Engineer: The site is a helical surface where acidic side chains surround exposed hydrophobic ones, so a binder has to cover nonpolar groups while accommodating the charges beside them. The target is a MafI family immunity protein from Actinomycetes: MGEEVDFRQAQADILALLNESPITSGDVRADVRELVQVGELGLAFDTLCSWIFEDSLAISRHFYERLKVLGDELEEKAAVNRLDELIVE

The starting binder is a nanobody: QVQLVESGGGLVQAGGSLRLSCAASGIEFRFYDMAWYRQDPGKQRALVARITVLGRTKYDDSVKGRFTISRDNAKNTVHLQMNSLKPEDTAVYYCNAKKHGSRVQYWGQGTQVTVSS

The predicted pose of the binder on its target:
Amino acid sequence: MGEEVDFRQAQADILALLNESPITSGDVRADVRELVQVGELGLAFDTLCSWIFEDSLAISRHFYERLKVLGDELEEKAAVNRLDELIVE
Amino acid sequence: QVQLVESGGGLVQAGGSLRLSCAASGIEFRFYDMAWYRQDPGKQRALVARITVLGRTKYDDSVKGRFTISRDNAKNTVHLQMNSLKPEDTAVYYCNAKKHGSRVQYWGQGTQVTVSS
Repeated sequence: MGEEVDFRQAQADILALLNESPITSGDVRADVRELVQVGELGLAFDTLCSWIFEDSLAISRHFYERLKVLGDELEEKAAVNRLDELIVE
Repeated sequence: QVQLVESGGGLVQAGGSLRLSCAASGIEFRFYDMAWYRQDPGKQRALVARITVLGRTKYDDSVKGRFTISRDNAKNTVHLQMNSLKPEDTAVYYCNAKKHGSRVQYWGQGTQVTVSS
């Protein structure tokens, strides 16, 4: 048995990652927040990662590792794995 | 490999109905905004109806009240119920899948709808 995801903590973690992310579009940020609010955590996380990837936004290794931890918890590993090419030391 | 396969087109008399279906494979369907577009010869594809990942819909004014878009995430399908068809509705209809929050999108091959007088 895997460990159960703490839903409220996962909501908070996605919102924290969004806030600290390089995403600047207000519309994108509002979209991710709405998905979190309605409880679509997998979709919210995938949307966050997709925008970072599609716009080739640079991220720190620390930020990437936080994405990996949350992606594992949400079973969204594929959304995170391709972001390793965007790491800027 | 991503595939969008349309079905349900054909020839129908004015005033009649058709139900278009689009079956998706190779994507995580629940993460895609789905749409139906139409194309007239020599013109760009035009939006007919869209349904988002949250189920919100939008319709071109010319079909509002006559057409209904719906999705079934369990079967990876999107449908367009076309009622009160008019000859002006004659076109090739395309299924479109756009990944939510992304520029990635896919198109089907299209299905012909012909409405006779």

Analyst: All the structures and binding outcomes here are computed predictions, and none has been measured. Numbering runs sequentially along each chain, without an antibody scheme. Each round is compared with the reference, the best design so far.

Engineer: Does the binder's Lys99Gln variant retain less affinity than the starting design?

Analyst: Yes, it is predicted to retain less. Lys99, in CDR3, forms a salt bridge with target Asp46, though it also lies near the like charge of target Arg82. Glutamine cannot be placed reliably, but losing the bridge probably outweighs any relief from repulsion.

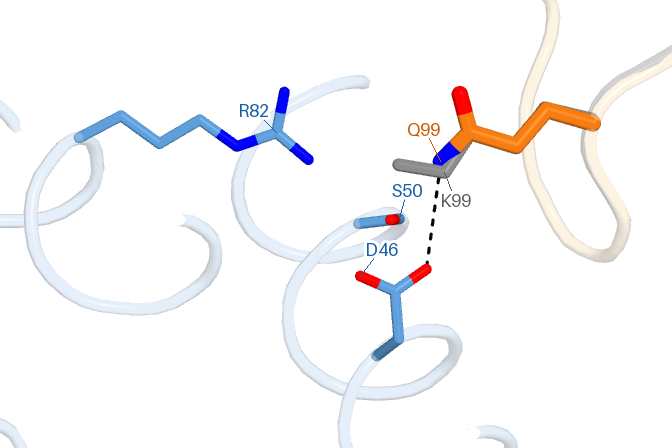
Lys99Gln, with the old side chain gray, the new one orange, and target Asp46, Ser50 and Arg82 blue. In every panel, a dashed line is a polar contact in that particular model; the text follows the consensus of the predictions, so the two can differ.

Engineer: Will the target be bound less tightly after His100Ser?

Analyst: Yes, far less tightly, by prediction. His100 in CDR3 both hydrogen-bonds to target Asp31 and rests against it. The variant's arrangement is uncertain, but serine is probably too short to do both jobs.

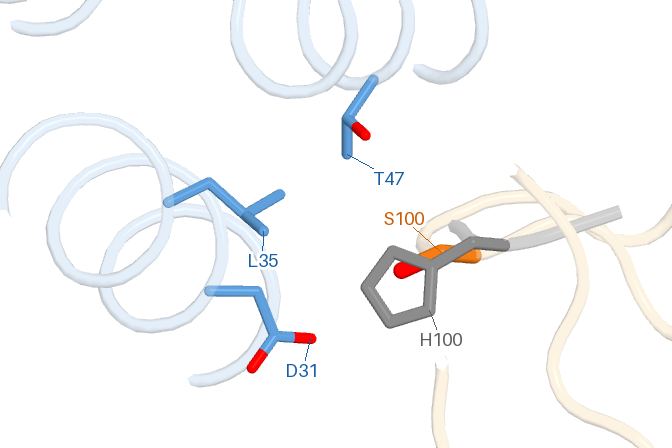
His100Ser beside target Asp31, Leu35 and Thr47.

Engineer: Which direction does binding move with Leu54Val?

Analyst: Predicted binding moves downward. Leu54 in CDR2 lies against target Glu34, Leu35 and Val38. There is no dependable model of valine's contacts, though this shorter side chain may not reach across the patch.

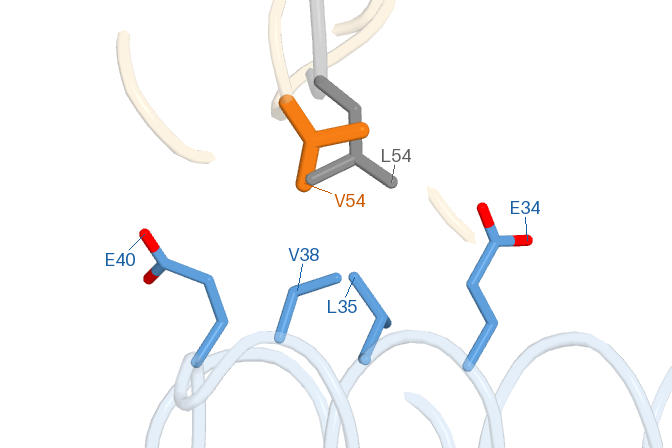
Leu54Val beside target Glu34, Leu35, Val38 and Glu40.

Engineer: Can Leu54Ile with Arg103Lys be regarded as beneficial?

Analyst: No, the pair is predicted to be detrimental. It alters both the leucine's packing and the CDR3 arginine that forms a salt bridge with target Asp55. Neither new side chain is placed with confidence, and this round alone cannot separate their effects.

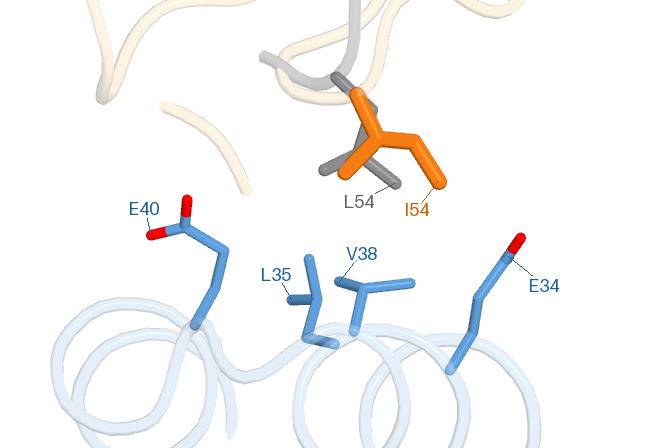
Leu54Ile with target Glu34, Leu35, Val38 and Glu40.

Engineer: Does Arg103Lys alone compromise binding?

Analyst: No, its computed binding roughly matches the reference, which stays unchanged. Lysine keeps the bridge to target Asp55 and also leans on target Glu54. That points to Leu54Ile as the likely liability in the previous round, perhaps because isoleucine branches closer to the backbone.

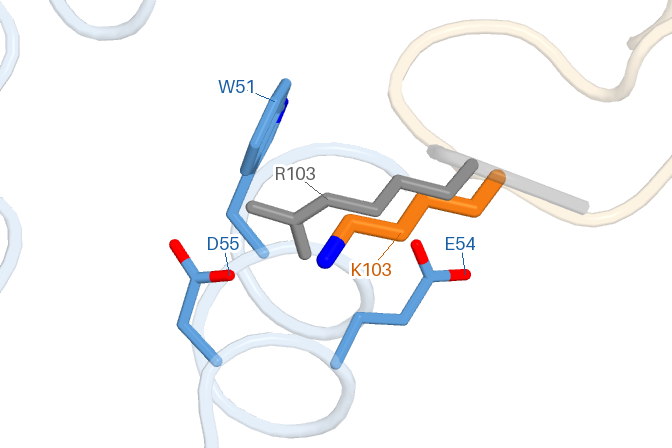
Arg103Lys beside target Trp51, Glu54 and Asp55.

Engineer: How does Ser102Ile compare with the reference in affinity?

Analyst: It falls short in the predictions. Ser102 in CDR3 hydrogen-bonds to target Glu54. Isoleucine removes the hydroxyl and adds branched bulk, and without a trustworthy pose it is unclear which matters.

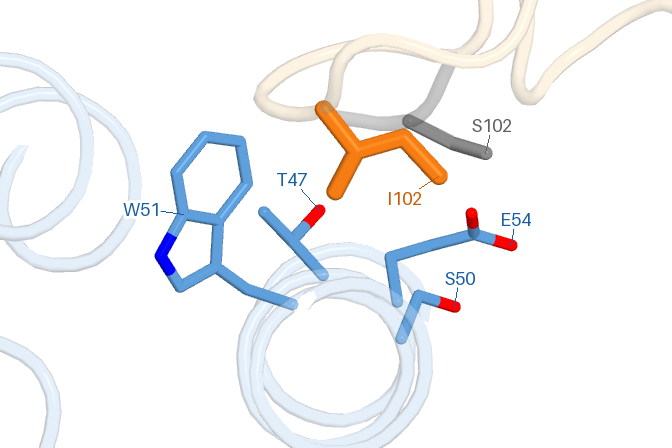
Ser102Ile among target Thr47, Ser50, Trp51 and Glu54.

Engineer: Does the Ser102Asp variant retain less affinity?

Analyst: Yes, it is expected to retain less. Its contacts are unresolved, but aspartate is larger than serine and would bring a negative charge toward target Glu54. Crowding or repulsion could account for the loss.

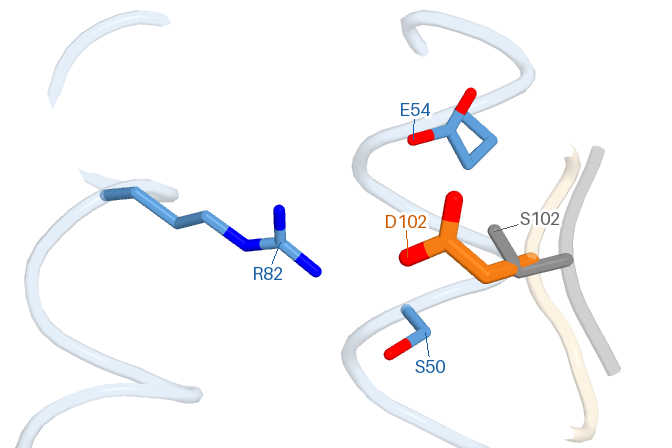
Ser102Asp with target Ser50, Glu54 and Arg82.

Engineer: Will the target be held less tightly after Val53Phe?

Analyst: Yes, modelled binding is much weaker. Val53 in CDR2 makes a compact hydrophobic contact with target Leu43. The variant has no convincing bound arrangement, and the ring may simply need more room than is available.

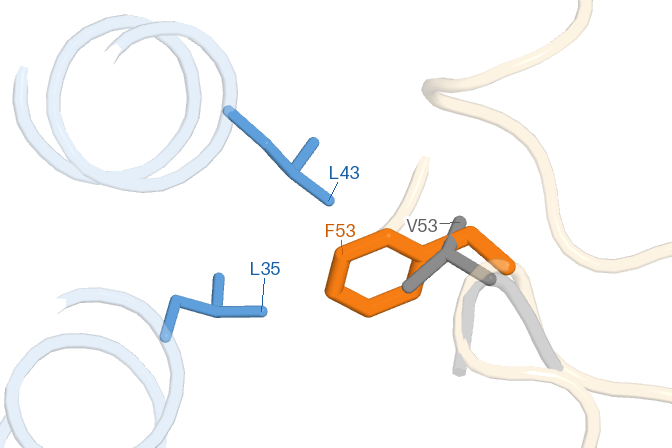
Val53Phe laid onto the earlier design's pose, with target Leu35 and Leu43.

Engineer: Which way does binding move with Leu54Phe?

Analyst: Sharply downward, by prediction. Phenylalanine's position is uncertain, whereas leucine sits against target Glu34, Leu35 and Val38. Taken with valine and isoleucine, this suggests that the patch selects for shape as well as hydrophobicity.

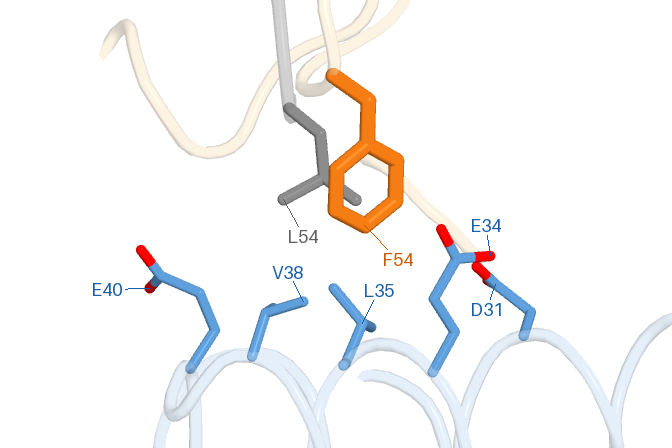
Leu54Phe near target Asp31, Glu34, Leu35 and Val38.

Engineer: Is Arg103Asn beneficial for engaging the target?

Analyst: No, it is computed to be detrimental. Asparagine cannot reproduce arginine's salt bridge with target Asp55, and its own contacts are undetermined. It may be too short to offer anything in exchange.

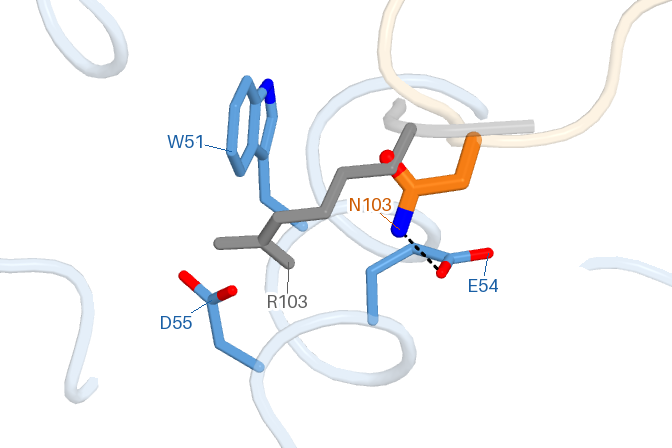
Arg103Asn beside target Trp51, Glu54 and Asp55.

Engineer: Does Ser102Gly compromise binding?

Analyst: No, it is a large predicted improvement and becomes the reference. Serine's hydrogen bond to target Glu54 goes, and glycine only grazes target Trp51 and Glu54. Elsewhere, binder Phe31 loses contact with target Glu76, and binder Lys99 is no longer close to target Arg82. The contacts alone hardly explain so large a gain. Glycine's small size and backbone freedom may let CDR3 settle better, which would also fit the losses with isoleucine and aspartate.

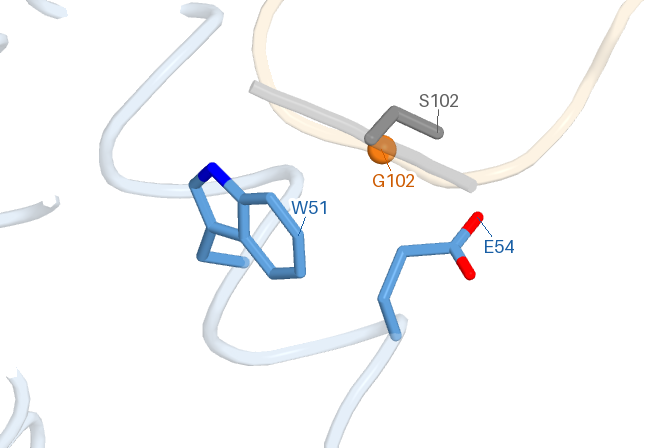
Ser102Gly beside target Trp51 and Glu54.

Engineer: How does Gly101Thr with Val104Arg compare with this reference?

Analyst: It falls far short in predicted affinity. In the reference's CDR3, Gly101 skims target Thr47, Ser50, Trp51 and Glu54, while Val104 just brushes that glutamate. The variant cannot be positioned reliably. Threonine may crowd the helix, but either substitution could be responsible.

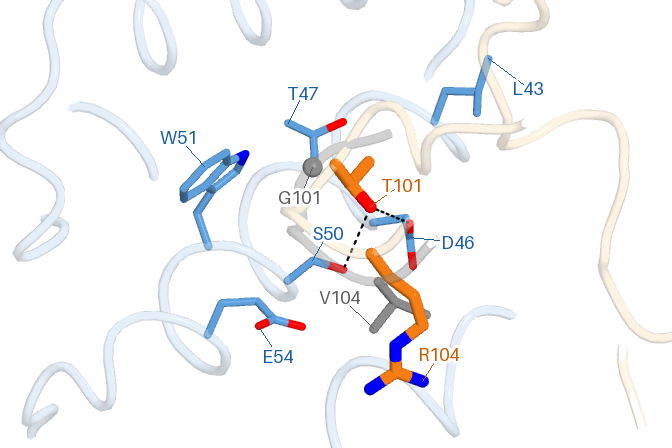
Gly101Thr and Val104Arg with target Thr47, Ser50, Trp51 and Glu54.

Engineer: Does the variant with Val53Ile and Gly101Ser retain less affinity?

Analyst: Yes, far less, by computation. Isoleucine keeps valine's contact with target Leu43, and serine presses against target Thr47 and Trp51, which glycine only skims. The extra bulk may keep the loops from seating well, though the two effects are not separated.

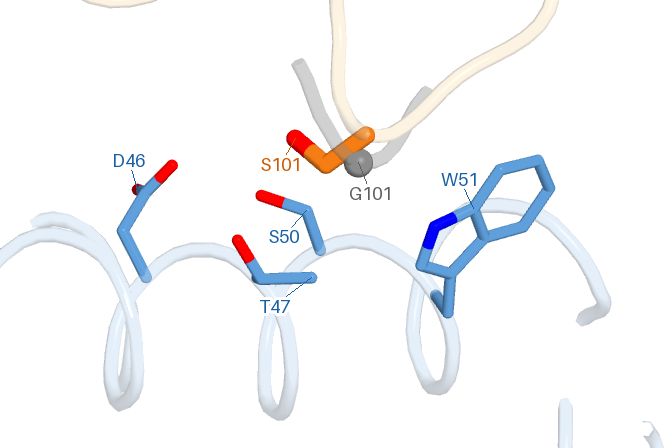
Gly101Ser among target Asp46, Thr47, Ser50 and Trp51.

Engineer: Will the target be bound less tightly after Phe31Val with Leu54Tyr?

Analyst: Yes, much less tightly in the predictions. Phe31 in CDR1 covers target Leu43 and Asp46, and Leu54 now rests on target Leu35 and Val38. Neither replacement has a well-defined placement. Tyrosine may fit poorly, as phenylalanine seems to at 54, and valine may give up packing, but their shares are unknown.

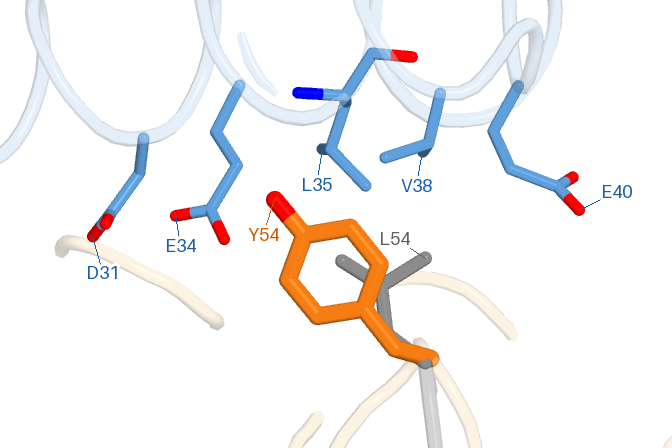
Leu54Tyr near target Asp31, Glu34, Leu35 and Val38.

Engineer: Which direction does binding take with Leu54His?

Analyst: Modelled binding drops steeply. No reliable pose emerges, but a flat, polar ring is plausibly a poor replacement for leucine against the nonpolar Leu35 and Val38 of the target.

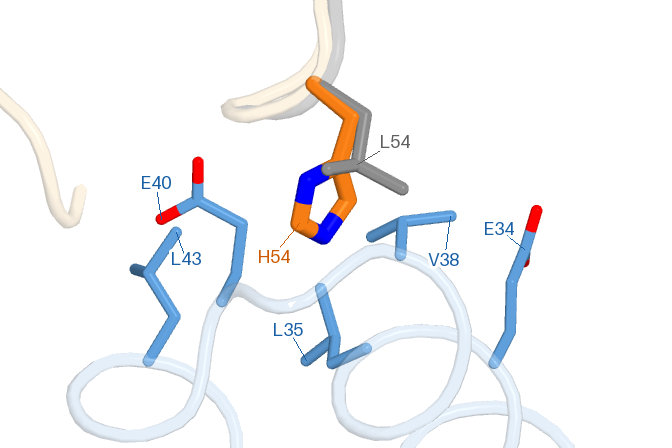
Leu54His laid onto the earlier design's pose, with target Glu34, Leu35, Val38 and Leu43.

Engineer: Can Arg103Tyr be regarded as beneficial?

Analyst: Yes, it is predicted to be beneficial, and it joins Ser102Gly in the reference. At this stage arginine lies against target Trp51 and bridges to Asp55. Tyrosine lies along target Trp51, Glu54 and Asp55 and hydrogen-bonds to that aspartate. Broader packing with a polar contact seems to repay the lost charge, which the shorter asparagine presumably cannot manage.

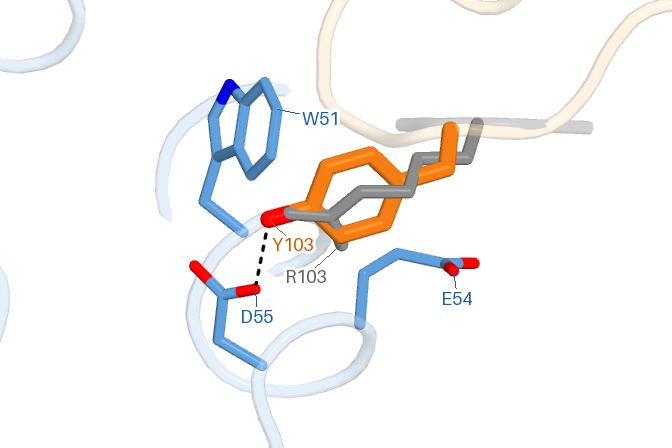
Arg103Tyr beside target Trp51, Glu54 and Asp55.

Engineer: Does Phe31Lys with Gln105Glu compromise binding?

Analyst: No, predicted binding improves, and both substitutions are carried forward. Lys31 keeps phenylalanine's packing against target Leu43 and Asp46 and adds salt bridges to target Asp46 and Glu76. Binder Leu54 also regains contact with target Glu34. Position 105 in CDR3 makes no consistent contact before or after. Lysine's hydrocarbon stem and charged tip suit this mixed patch, but neither substitution is tested alone, so the gain belongs to the pair.

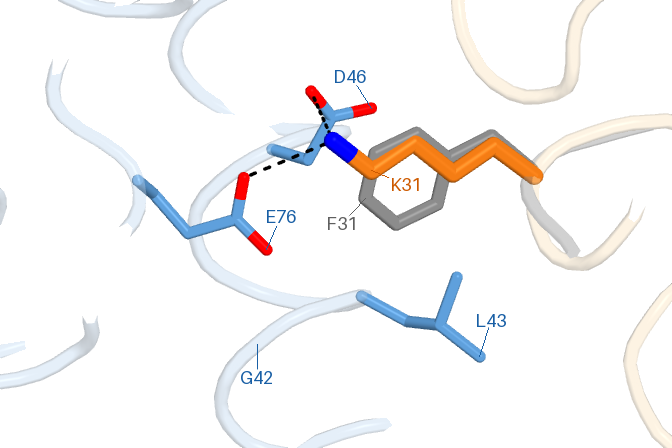
Phe31Lys with target Gly42, Leu43, Asp46 and Glu76.

Engineer: How does Gly101Phe compare with the reference in affinity?

Analyst: It is predicted to fall far short. Where glycine lightly meets the helix, phenylalanine lies against target Asp27, Val28, Asp31, Thr47 and Trp51. However, binder His100 loses its packing with target Thr47, and binder Tyr103 loses its packing with target Trp51. The ring appears to gain contacts by displacing its neighbours.

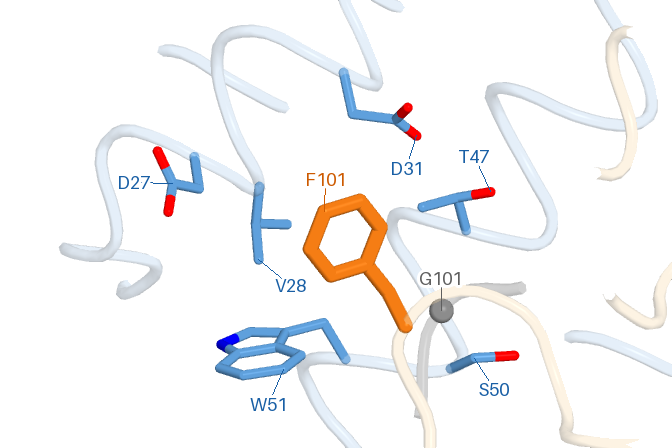
Gly101Phe among target Asp27, Val28, Asp31, Thr47 and Trp51.

Engineer: Which design is best overall?

Analyst: The one carrying Phe31Lys, Ser102Gly, Arg103Tyr and Gln105Glu. It is predicted to bind far better than the start, and its interface is modelled with confidence. Its sequence is: QVQLVESGGGLVQAGGSLRLSCAASGIEFRKYDMAWYRQDPGKQRALVARITVLGRTKYDDSVKGRFTISRDNAKNTVHLQMNSLKPEDTAVYYCNAKKHGGYVEYWGQGTQVTVSS

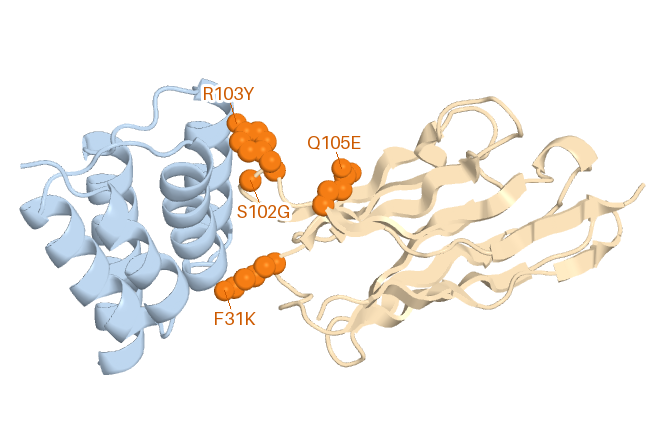
The final complex, with the target pale blue, the binder pale orange and the side chains that differ from the start as orange spheres.

Engineer: What does this target want from a binder?

Analyst: The predictions favor partners for its acidic groups. Binder Lys99 bridges to target Asp46 and hydrogen-bonds to Ser50, while binder His100 hydrogen-bonds to target Asp31 and rests on Thr47. Binder Lys31, favored as part of a pair, reaches target Asp46 and Glu76. Binder Arg30 and Arg56 finish with bridges to target Glu76 and Glu34 respectively, though no round tests them.

On the hydrophobic patch, the predictions favor Val53 against target Leu43 and Leu54 against target Leu35 and Val38. Rings fare badly at both binder positions, and even valine loses ground at 54. In CDR3, they favor glycine at 101 and 102, followed by a side chain at 103 long enough to pack and reach target Asp55, with tyrosine the best of those tried. They argue against removing the charge at 99, shortening 100 to serine, or adding bulk at either glycine, even when that bulk makes new contacts.